Scientist: The target is the restriction endonuclease PLD domain-containing protein from Mycoplasma ovis: MEDEVLVTSICTFLEEQEQELLNDRFREELKKSDRLEISVGFCSYESLRELEKLILQMNIKKVCVILGMYYFNGFPEPLHKFTLEMNERWMKAGIGEIRLVHAWKYHVKLYCFFRNNQIFSAIFGSPNLSFLTERPVNHKAQKEMACLIKEPKNSQVFQNI

The starting antibody Fv, with heavy (HC) and light (LC) chains each numbered sequentially, is: VH: EVQLVESGGGLVQPGGSLRLSCAASGFSLDDYSIHWVRQAPGKGLEWVAYILTYIDNTDYADSVKGRFTISADTSKNTAYLQMNSLRAEDTAVYYCSRPKTPLISVGYFAYWGQGTLVTVSS VL: DIQMTQSPSSLSASVGDRVTITCRASQAIDKYLAWYQQKPGKAPKLLIYAASKLQSGVPSRFSGSGSGTDFTLTISSLQPEDFATYYCQSSYKYATFGQGTKVEIK

In silico complex, binder last:
Amino acid sequence: MEDEVLVTSICTFLEEQEQELLNDRFREELKKSDRLEISVGFCSYESLRELEKLILQMNIKKVCVILGMYYFNGFPEPLHKFTLEMNERWMKAGIGEIRLVHAWKYHVKLYCFFRNNQIFSAIFGSPNLSFLTERPVNHKAQKEMACLIKEPKNSQVFQNI
Amino acid sequence: EVQLVESGGGLVQPGGSLRLSCAASGFSLDDYSIHWVRQAPGKGLEWVAYILTYIDNTDYADSVKGRFTISADTSKNTAYLQMNSLRAEDTAVYYCSRPKTPLISVGYFAYWGQGTLVTVSS
Amino acid sequence: DIQMTQSPSSLSASVGDRVTITCRASQAIDKYLAWYQQKPGKAPKLLIYAASKLQSGVPSRFSGSGSGTDFTLTISSLQPEDFATYYCQSSYKYATFGQGTKVEIK
Repeated sequence: MEDEVLVTSICTFLEEQEQELLNDRFREELKKSDRLEISVGFCSYESLRELEKLILQMNIKKVCVILGMYYFNGFPEPLHKFTLEMNERWMKAGIGEIRLVHAWKYHVKLYCFFRNNQIFSAIFGSPNLSFLTERPVNHKAQKEMACLIKEPKNSQVFQNI
Repeated sequence: EVQLVESGGGLVQPGGSLRLSCAASGFSLDDYSIHWVRQAPGKGLEWVAYILTYIDNTDYADSVKGRFTISADTSKNTAYLQMNSLRAEDTAVYYCSRPKTPLISVGYFAYWGQGTLVTVSS
Repeated sequence: DIQMTQSPSSLSASVGDRVTITCRASQAIDKYLAWYQQKPGKAPKLLIYAASKLQSGVPSRFSGSGSGTDFTLTISSLQPEDFATYYCQSSYKYATFGQGTKVEIK
């Protein structure tokens, strides 16, 4: 089993450390997938729009996106309208849905990649679904990190999530 | 009623060019991908290219990459296949087709035009 | 790339016969498979989608089965209008057609 650390942007003053972009690796894992499941608290409009483009481009057969915090924290009107429209398009195409969690607050940030009904990798960590349109180099000190787990069925950490 | 009408086929010399049109009605090219599928005389079906205007995405079969360009004019609800550097093996009936479901780039081809013949011969 | 192989390449049958055509994918494609009928001089016609679902307006004597790599089109009682060439197509990642199966009158 091979676990890898991913960052949302390359930090230029940490040149001595190997840094792999979450954006690039997410796309790489998605390209290998026929199904995607995402559970996050929040998303950006730009990343949700980019996600739809990737799903259609890569012919992903099934997608489920769970947004865990908007029912409780409020859903900004432009993003809410876009999300409803996107959900309607996905349901018409038979490729998936976007769900709001309303029974309890849901803080997990989990991205699961499937092929032939088998999960083959997962990404979890601090990033919400806002990284798909971020620049590869960030001059600010602030960044978020995630872990990629290959073959997560064999991971004790993943099984406890 | 969903309809697709191809036009622009004809006789052309090797190395020449043609532009095929696929006029669509009964649906919007904003919502559905359009595909070109060709069939050489006495042969099977070969997928050629698609366009999905919703995400501005195109793809091509390896046999035509770099020579053919698919495009669309959504105001005319028409897709086009620009064929350059034509070869004898491009001789075929060219069909345009639309998938059954909206927004998908590859699907089940539920609607077909009548086809337009392209003959590449000296 | 996914390759689709049909068997047989041609067959001869009589009206009333049960006809079976197979299609094999070079890798698993779940149920993302379609069957088409094509008569000479005409565009293909969608018969079956999602491996087993009958397209609207298609007679119930046509049926499809299979998943993964092995798929079958069956005509339970062949009619005169069913003499045609039949194609399978994967819609999994790319649009890939089989080479066709010609069904001829015996």

Colleague: Every structure and outcome we discuss is a computed prediction, and none comes from an experiment.

Scientist: How does binding shift, if at all, with HC L103A?

Colleague: It is predicted to shift sharply downward. In the starting design, our incumbent, this CDR-H3 leucine rests against the target's R89. Alanine keeps only a methyl group, which probably cannot reach the arginine's long side chain. The mutant has no reliable modelled placement, so that explanation is an inference.

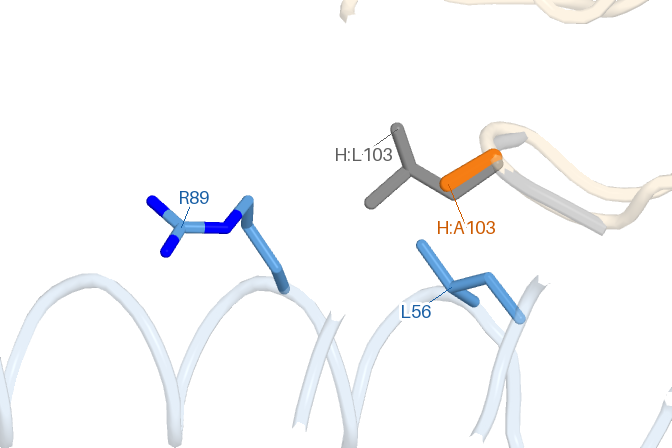
HC L103A is overlaid on the incumbent's pose, with the old side chain gray, the new one orange, and target L56 and R89 blue. In every panel, a dashed line is a polar contact in that particular model; the description keeps to bonds found in a majority of the models.

Scientist: Does HC Y54F reduce affinity for the target?

Colleague: No, predicted affinity seems steady, and the incumbent stays. The CDR-H2 tyrosine hydrogen-bonds to target E52 and R89 while lying against both and L56. Phenylalanine loses the hydroxyl and its bonds but keeps that packing, and HC T101 gains contact with target A93. This suggests the ring matters more than the hydroxyl.

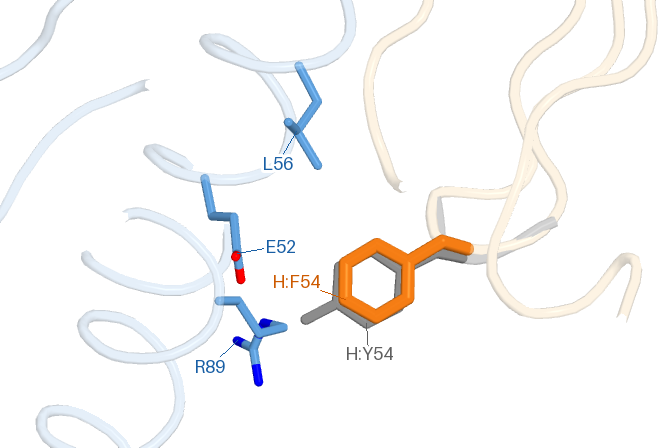
HC Y54F is shown with target E52, L56 and R89.

Scientist: Would swapping the incumbent for HC I55A/HC N57D/LC Y92H improve our hit?

Colleague: No, a large setback is predicted. In the incumbent, HC I55 lies against the target's helical K53, L56 and Q57, and HC N57 also meets Q57. LC Y92 packs and hydrogen-bonds with target D34, while its backbone bonds to N59 and K61. The mutant's pose is uncertain. Lost hydrophobic bulk, a new charge or the smaller ring could each be responsible.

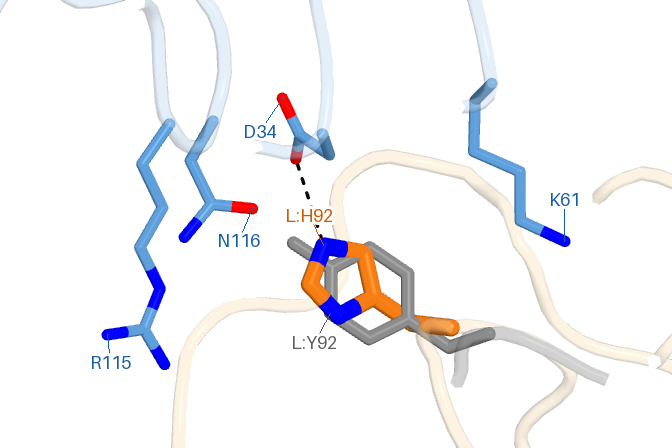
LC Y92H is shown with target D34, K61, R115 and N116.

Scientist: Is LC Y32N likely to make the binder stickier?

Colleague: No, it is predicted to be far less sticky. This CDR-L1 tyrosine lies against target K61, and an aromatic face can suit both the hydrocarbon stem and the positive charge of a lysine. The small, polar asparagine offers no such face, which may be why no dependable complex emerges.

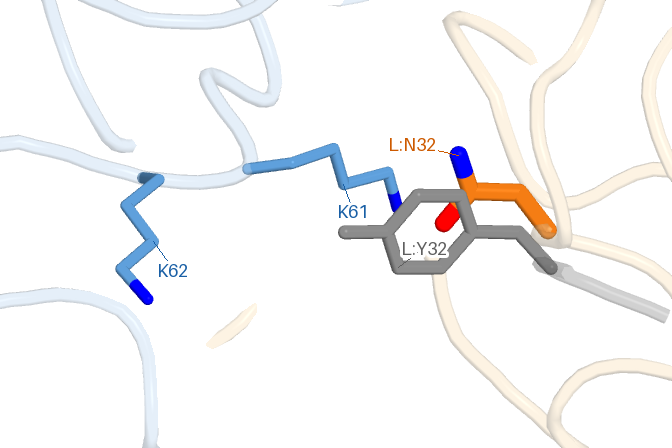
LC Y32N appears beside target K61 and K62.

Scientist: Tell me whether HC N57D/L103E/I104G improves affinity.

Colleague: No, computed affinity drops steeply. The original HC N57 meets target Q57, HC L103 meets R89, and HC I104 just grazes I95. Glutamate could in principle pair with the target's arginine, but there is no trustworthy pose to support that. Removing hydrophobic side chains and loosening CDR-H3 with glycine may both hurt, though I cannot separate the replacements.

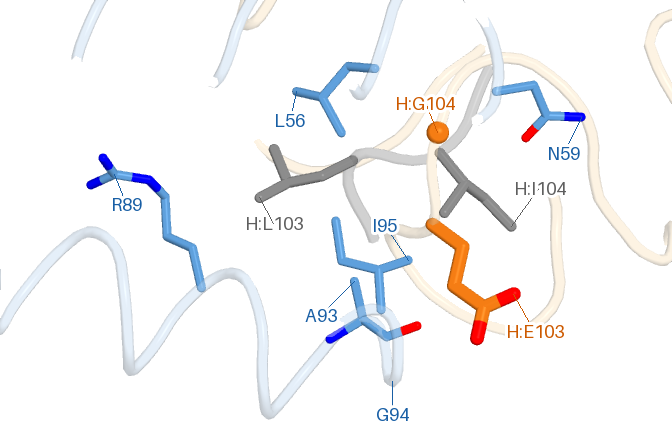
HC L103E/I104G is overlaid on the incumbent's pose near target L56, N59, R89, A93, G94 and I95.

Scientist: What would you anticipate for binding with HC Y54R/HC N57G/LC K93T?

Colleague: A large predicted decline, with no settled binding arrangement. Arginine replaces the HC Y54 ring with a positive charge near target R89, and glycine removes the side chain that meets target Q57. In the incumbent, LC K93 hydrogen-bonds to the backbone of target S33 and M58, a reach threonine probably lacks. Any of these could contribute.

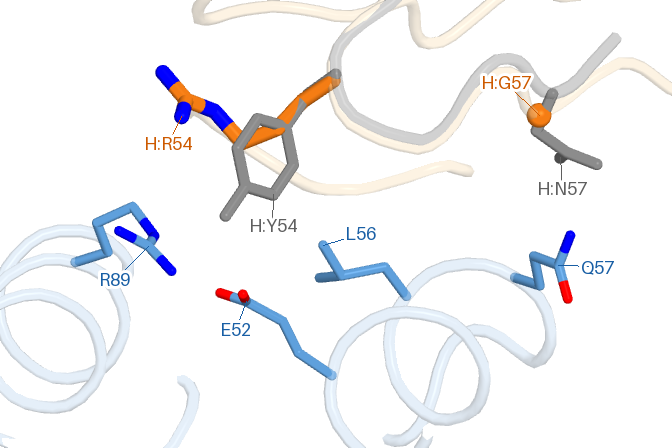
HC Y54R/N57G is shown with target E52, L56, Q57 and R89.

Scientist: Which way, if any, does binding move with HC Y54E?

Colleague: It moves far downward in the prediction, and the mutant cannot be placed with confidence. The tyrosine spans target E52, L56 and R89. Glutamate might attract R89, but it could also repel E52 and would cover L56 poorly. A neutral ring seems better suited to this mixture of charged and nonpolar neighbors.

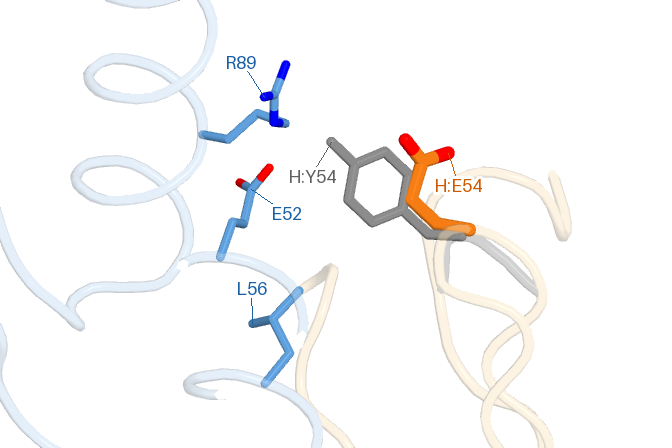
HC Y54E is overlaid on the incumbent's pose beside target E52, L56 and R89.

Scientist: Does LC Y32V weaken affinity?

Colleague: Yes, modelled affinity seems to decrease greatly. Valine is hydrophobic, but it is short and branches near the backbone, so it probably cannot lie along target K61 as tyrosine does. Its own contacts are unresolved, but nonpolar character alone appears insufficient here.

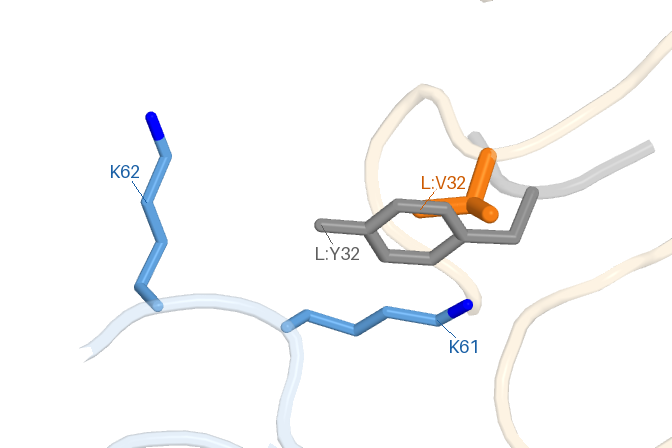
LC Y32V is drawn with target K61 and K62.

Scientist: Would LC Y32S be an improvement on the incumbent?

Colleague: No, it is a major predicted setback, without a convincing pose. Serine has a hydroxyl, as tyrosine does, but holds it close to the backbone. It presumably leaves bare the part of target K61 that the ring covers.

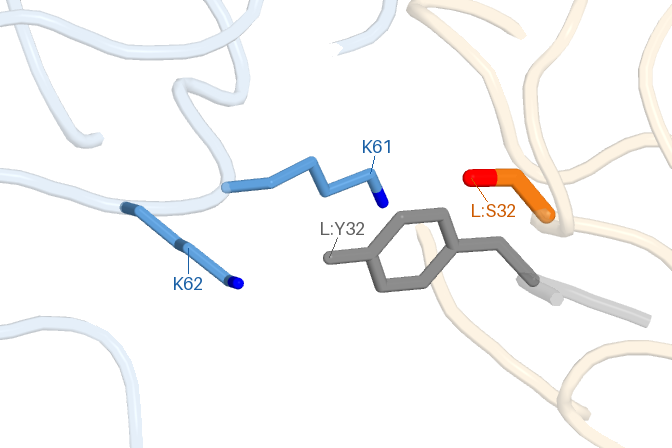
LC Y32S is shown near target K61 and K62.

Scientist: Is the binder likely to be stickier with HC Y54N?

Colleague: No, it is expected to be much less sticky, and its position on the target is unclear. Asparagine can make hydrogen bonds but lacks the breadth to cover target E52, L56 and R89. Since phenylalanine holds up here without those bonds, lost packing is the likelier explanation.

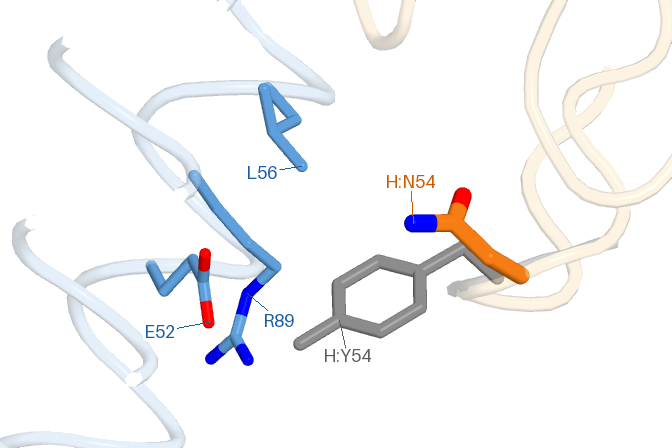
HC Y54N appears with target E52, L56 and R89.

Scientist: Can you say whether LC Y32M improves affinity?

Colleague: Predicted affinity drops heavily. Methionine is long and nonpolar, so it could conceivably follow the stem of target K61, yet it yields no reliable complex. Taken with asparagine, valine and serine, this points to a preference for tyrosine's flat ring, although none of these mutants separates the ring from its hydroxyl.

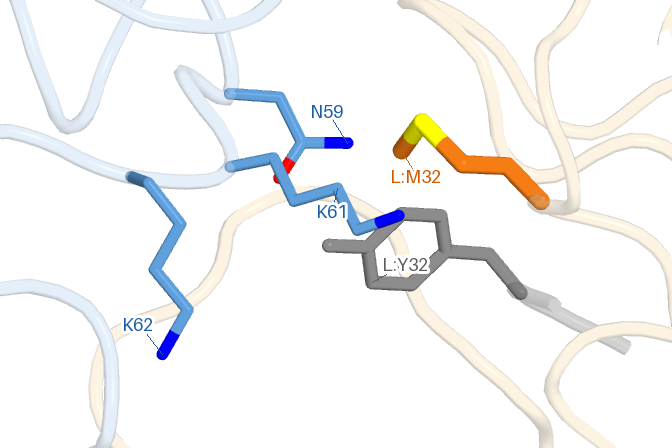
LC Y32M is shown with target N59, K61 and K62.

Scientist: What outcome would you expect from HC I55V/HC S105R/LC Y32K?

Colleague: A steep decline in computed binding. Valine shortens HC I55 where it meets target K53, L56 and Q57. Arginine adds bulk where HC S105 hydrogen-bonds to the backbone of target L56, and lysine puts a like charge near target K61. The new contacts are uncertain. Losing LC Y32 might suffice, judging by the single replacements, but the others may add to it.

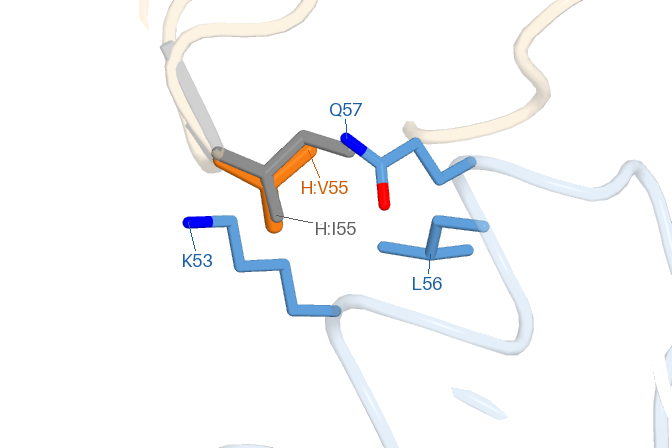
HC I55V is overlaid on the incumbent's pose with target K53, L56 and Q57.

Scientist: How does binding shift, if at all, with HC L103I?

Colleague: It shifts upward in the prediction, and this mutant becomes the incumbent. Leucine rests against target R89, whereas isoleucine keeps that contact and also meets L56 and A93. The side chains are the same size, so the gain probably comes from shape: branching nearer the backbone seems to fit this helical surface more closely.

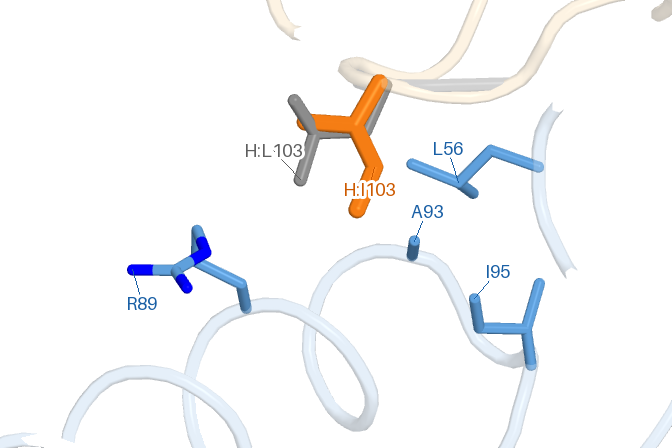
HC L103I is shown with target L56, R89, A93 and I95.

Scientist: Does adding HC P102Y reduce affinity?

Colleague: No, predicted affinity seems to increase, so the incumbent now carries HC P102Y/L103I. Before this replacement, the proline only brushes target A93. Tyrosine lies against target R89 and K92, while HC I103 gives up its R89 contact. An aromatic ring against these long, basic side chains plausibly more than repays that loss.

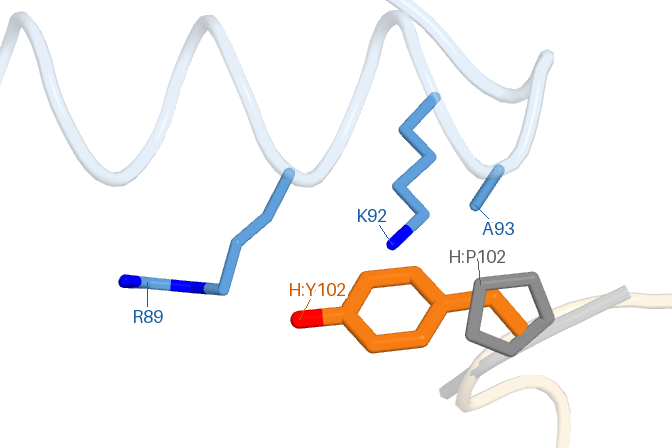
HC P102Y appears beside target R89, K92 and A93.

Scientist: Would moving from the incumbent to HC N57Y/HC S105A/LC Y94E improve our hit?

Colleague: Yes, an improvement is predicted, and all three replacements join the incumbent. In the preceding design, HC N57 both packs and hydrogen-bonds with target Q57; tyrosine keeps only the packing. HC A105 loses serine's bond to the backbone of target L56 and merely skims that residue. LC position 94 has no persistent target contact before or after, but the backbone of neighboring LC K93 gains a hydrogen bond to target N59. A broader ring or a subtly shifted CDR-L3 might help, but the contacts don't clearly explain the gain, and no replacement can take sole credit.

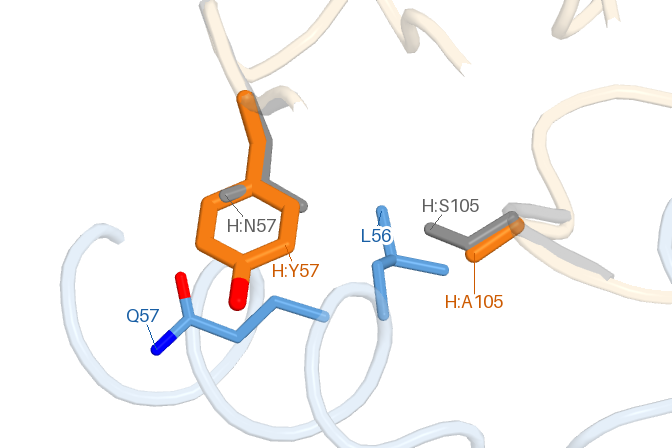
HC N57Y/S105A is shown with target L56 and Q57.

Scientist: Is HC Y50A/LC Y32L/LC Y92M likely to make it stickier?

Colleague: No, it is modelled as far less sticky. HC A50 loses the tyrosine's faint contact with target Q57, while LC L32 still meets K61. LC M92 stays against target D34, but the hydrogen bond to it disappears, as do this position's backbone bonds to N59 and K61. LC K93 also loses its backbone bond to target N59. Disruption of that network is a plausible cause, though which replacement drives it is unclear.

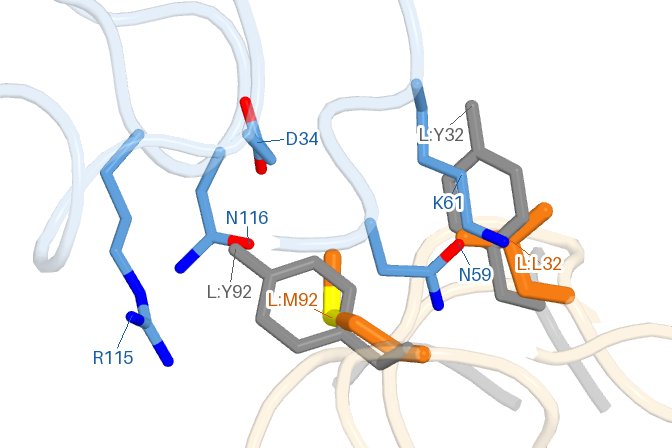
LC Y32L/Y92M is drawn with target D34, N59, K61, R115 and N116.

Scientist: Tell me whether HC Y57P improves affinity.

Colleague: No, predicted affinity drops, and the incumbent stays. Proline still meets target Q57, and new packing appears between HC L52 and target L56, and between LC Y92 and target R115. However, HC I55 loses contact with target Q57, and LC K93 loses its backbone bond to target N59. Proline's constrained backbone may reshape CDR-H2 and alter how the antibody sits.

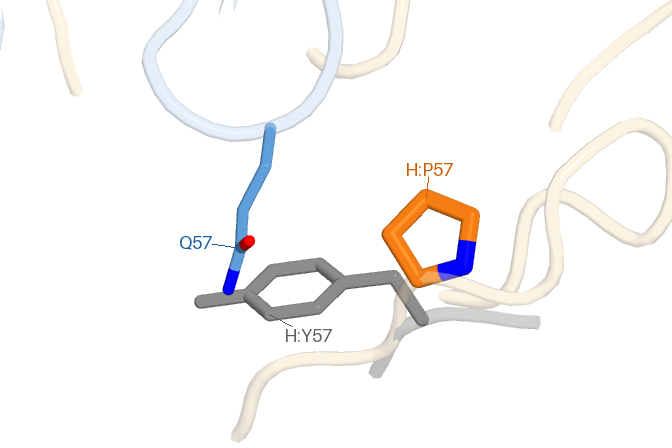
HC Y57P is shown beside target Q57.

Scientist: Which design is best overall?

Colleague: The one carrying HC N57Y/P102Y/L103I/S105A and LC Y94E. It is predicted to bind far better than the start, with a confidently modelled interface. Its sequence is: VH: EVQLVESGGGLVQPGGSLRLSCAASGFSLDDYSIHWVRQAPGKGLEWVAYILTYIDYTDYADSVKGRFTISADTSKNTAYLQMNSLRAEDTAVYYCSRPKTYIIAVGYFAYWGQGTLVTVSS VL: DIQMTQSPSSLSASVGDRVTITCRASQAIDKYLAWYQQKPGKAPKLLIYAASKLQSGVPSRFSGSGSGTDFTLTISSLQPEDFATYYCQSSYKEATFGQGTKVEIK

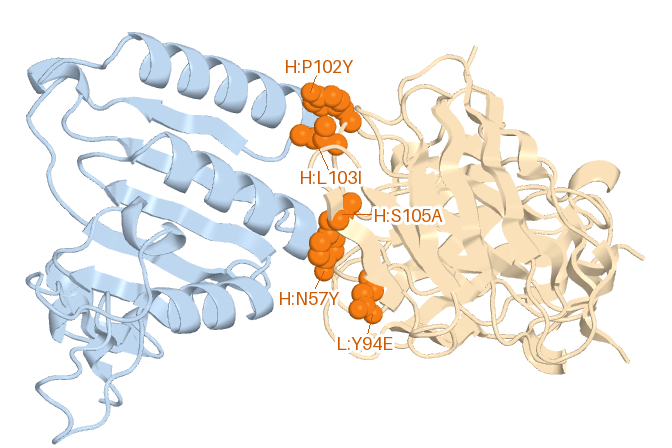
The whole final complex shows the target in pale blue and the binder in pale orange, with side chains that differ from the start as orange spheres.

Scientist: What does this target want from a binder?

Colleague: Along the target's helices, the predictions favor rings and branched hydrophobic side chains. HC 54 calls for tyrosine or phenylalanine over target E52, L56 and R89. Tyrosine suits HC 102 against target R89, K92 and A93, and isoleucine suits HC 103 against L56 and A93. HC I55 and Y57 cover the area around target Q57, though the case for I55, like that for HC A105 and LC E94, rests on combined replacements.

On the light chain, they favor LC Y32 against target K61, with LC S91, Y92 and K93 hydrogen-bonding to target S33, D34, M58, N59 and K61. Many of those bonds use backbone atoms, so the shape of CDR-L3 probably matters alongside its side chains.

The predictions argue against small polar or charged residues at HC 54, nonaromatic replacements at LC 32, trimming HC 103 to alanine, and proline at HC 57. Where the target presents R89, K92 and K61, they favor covering those long side chains with an aromatic ring.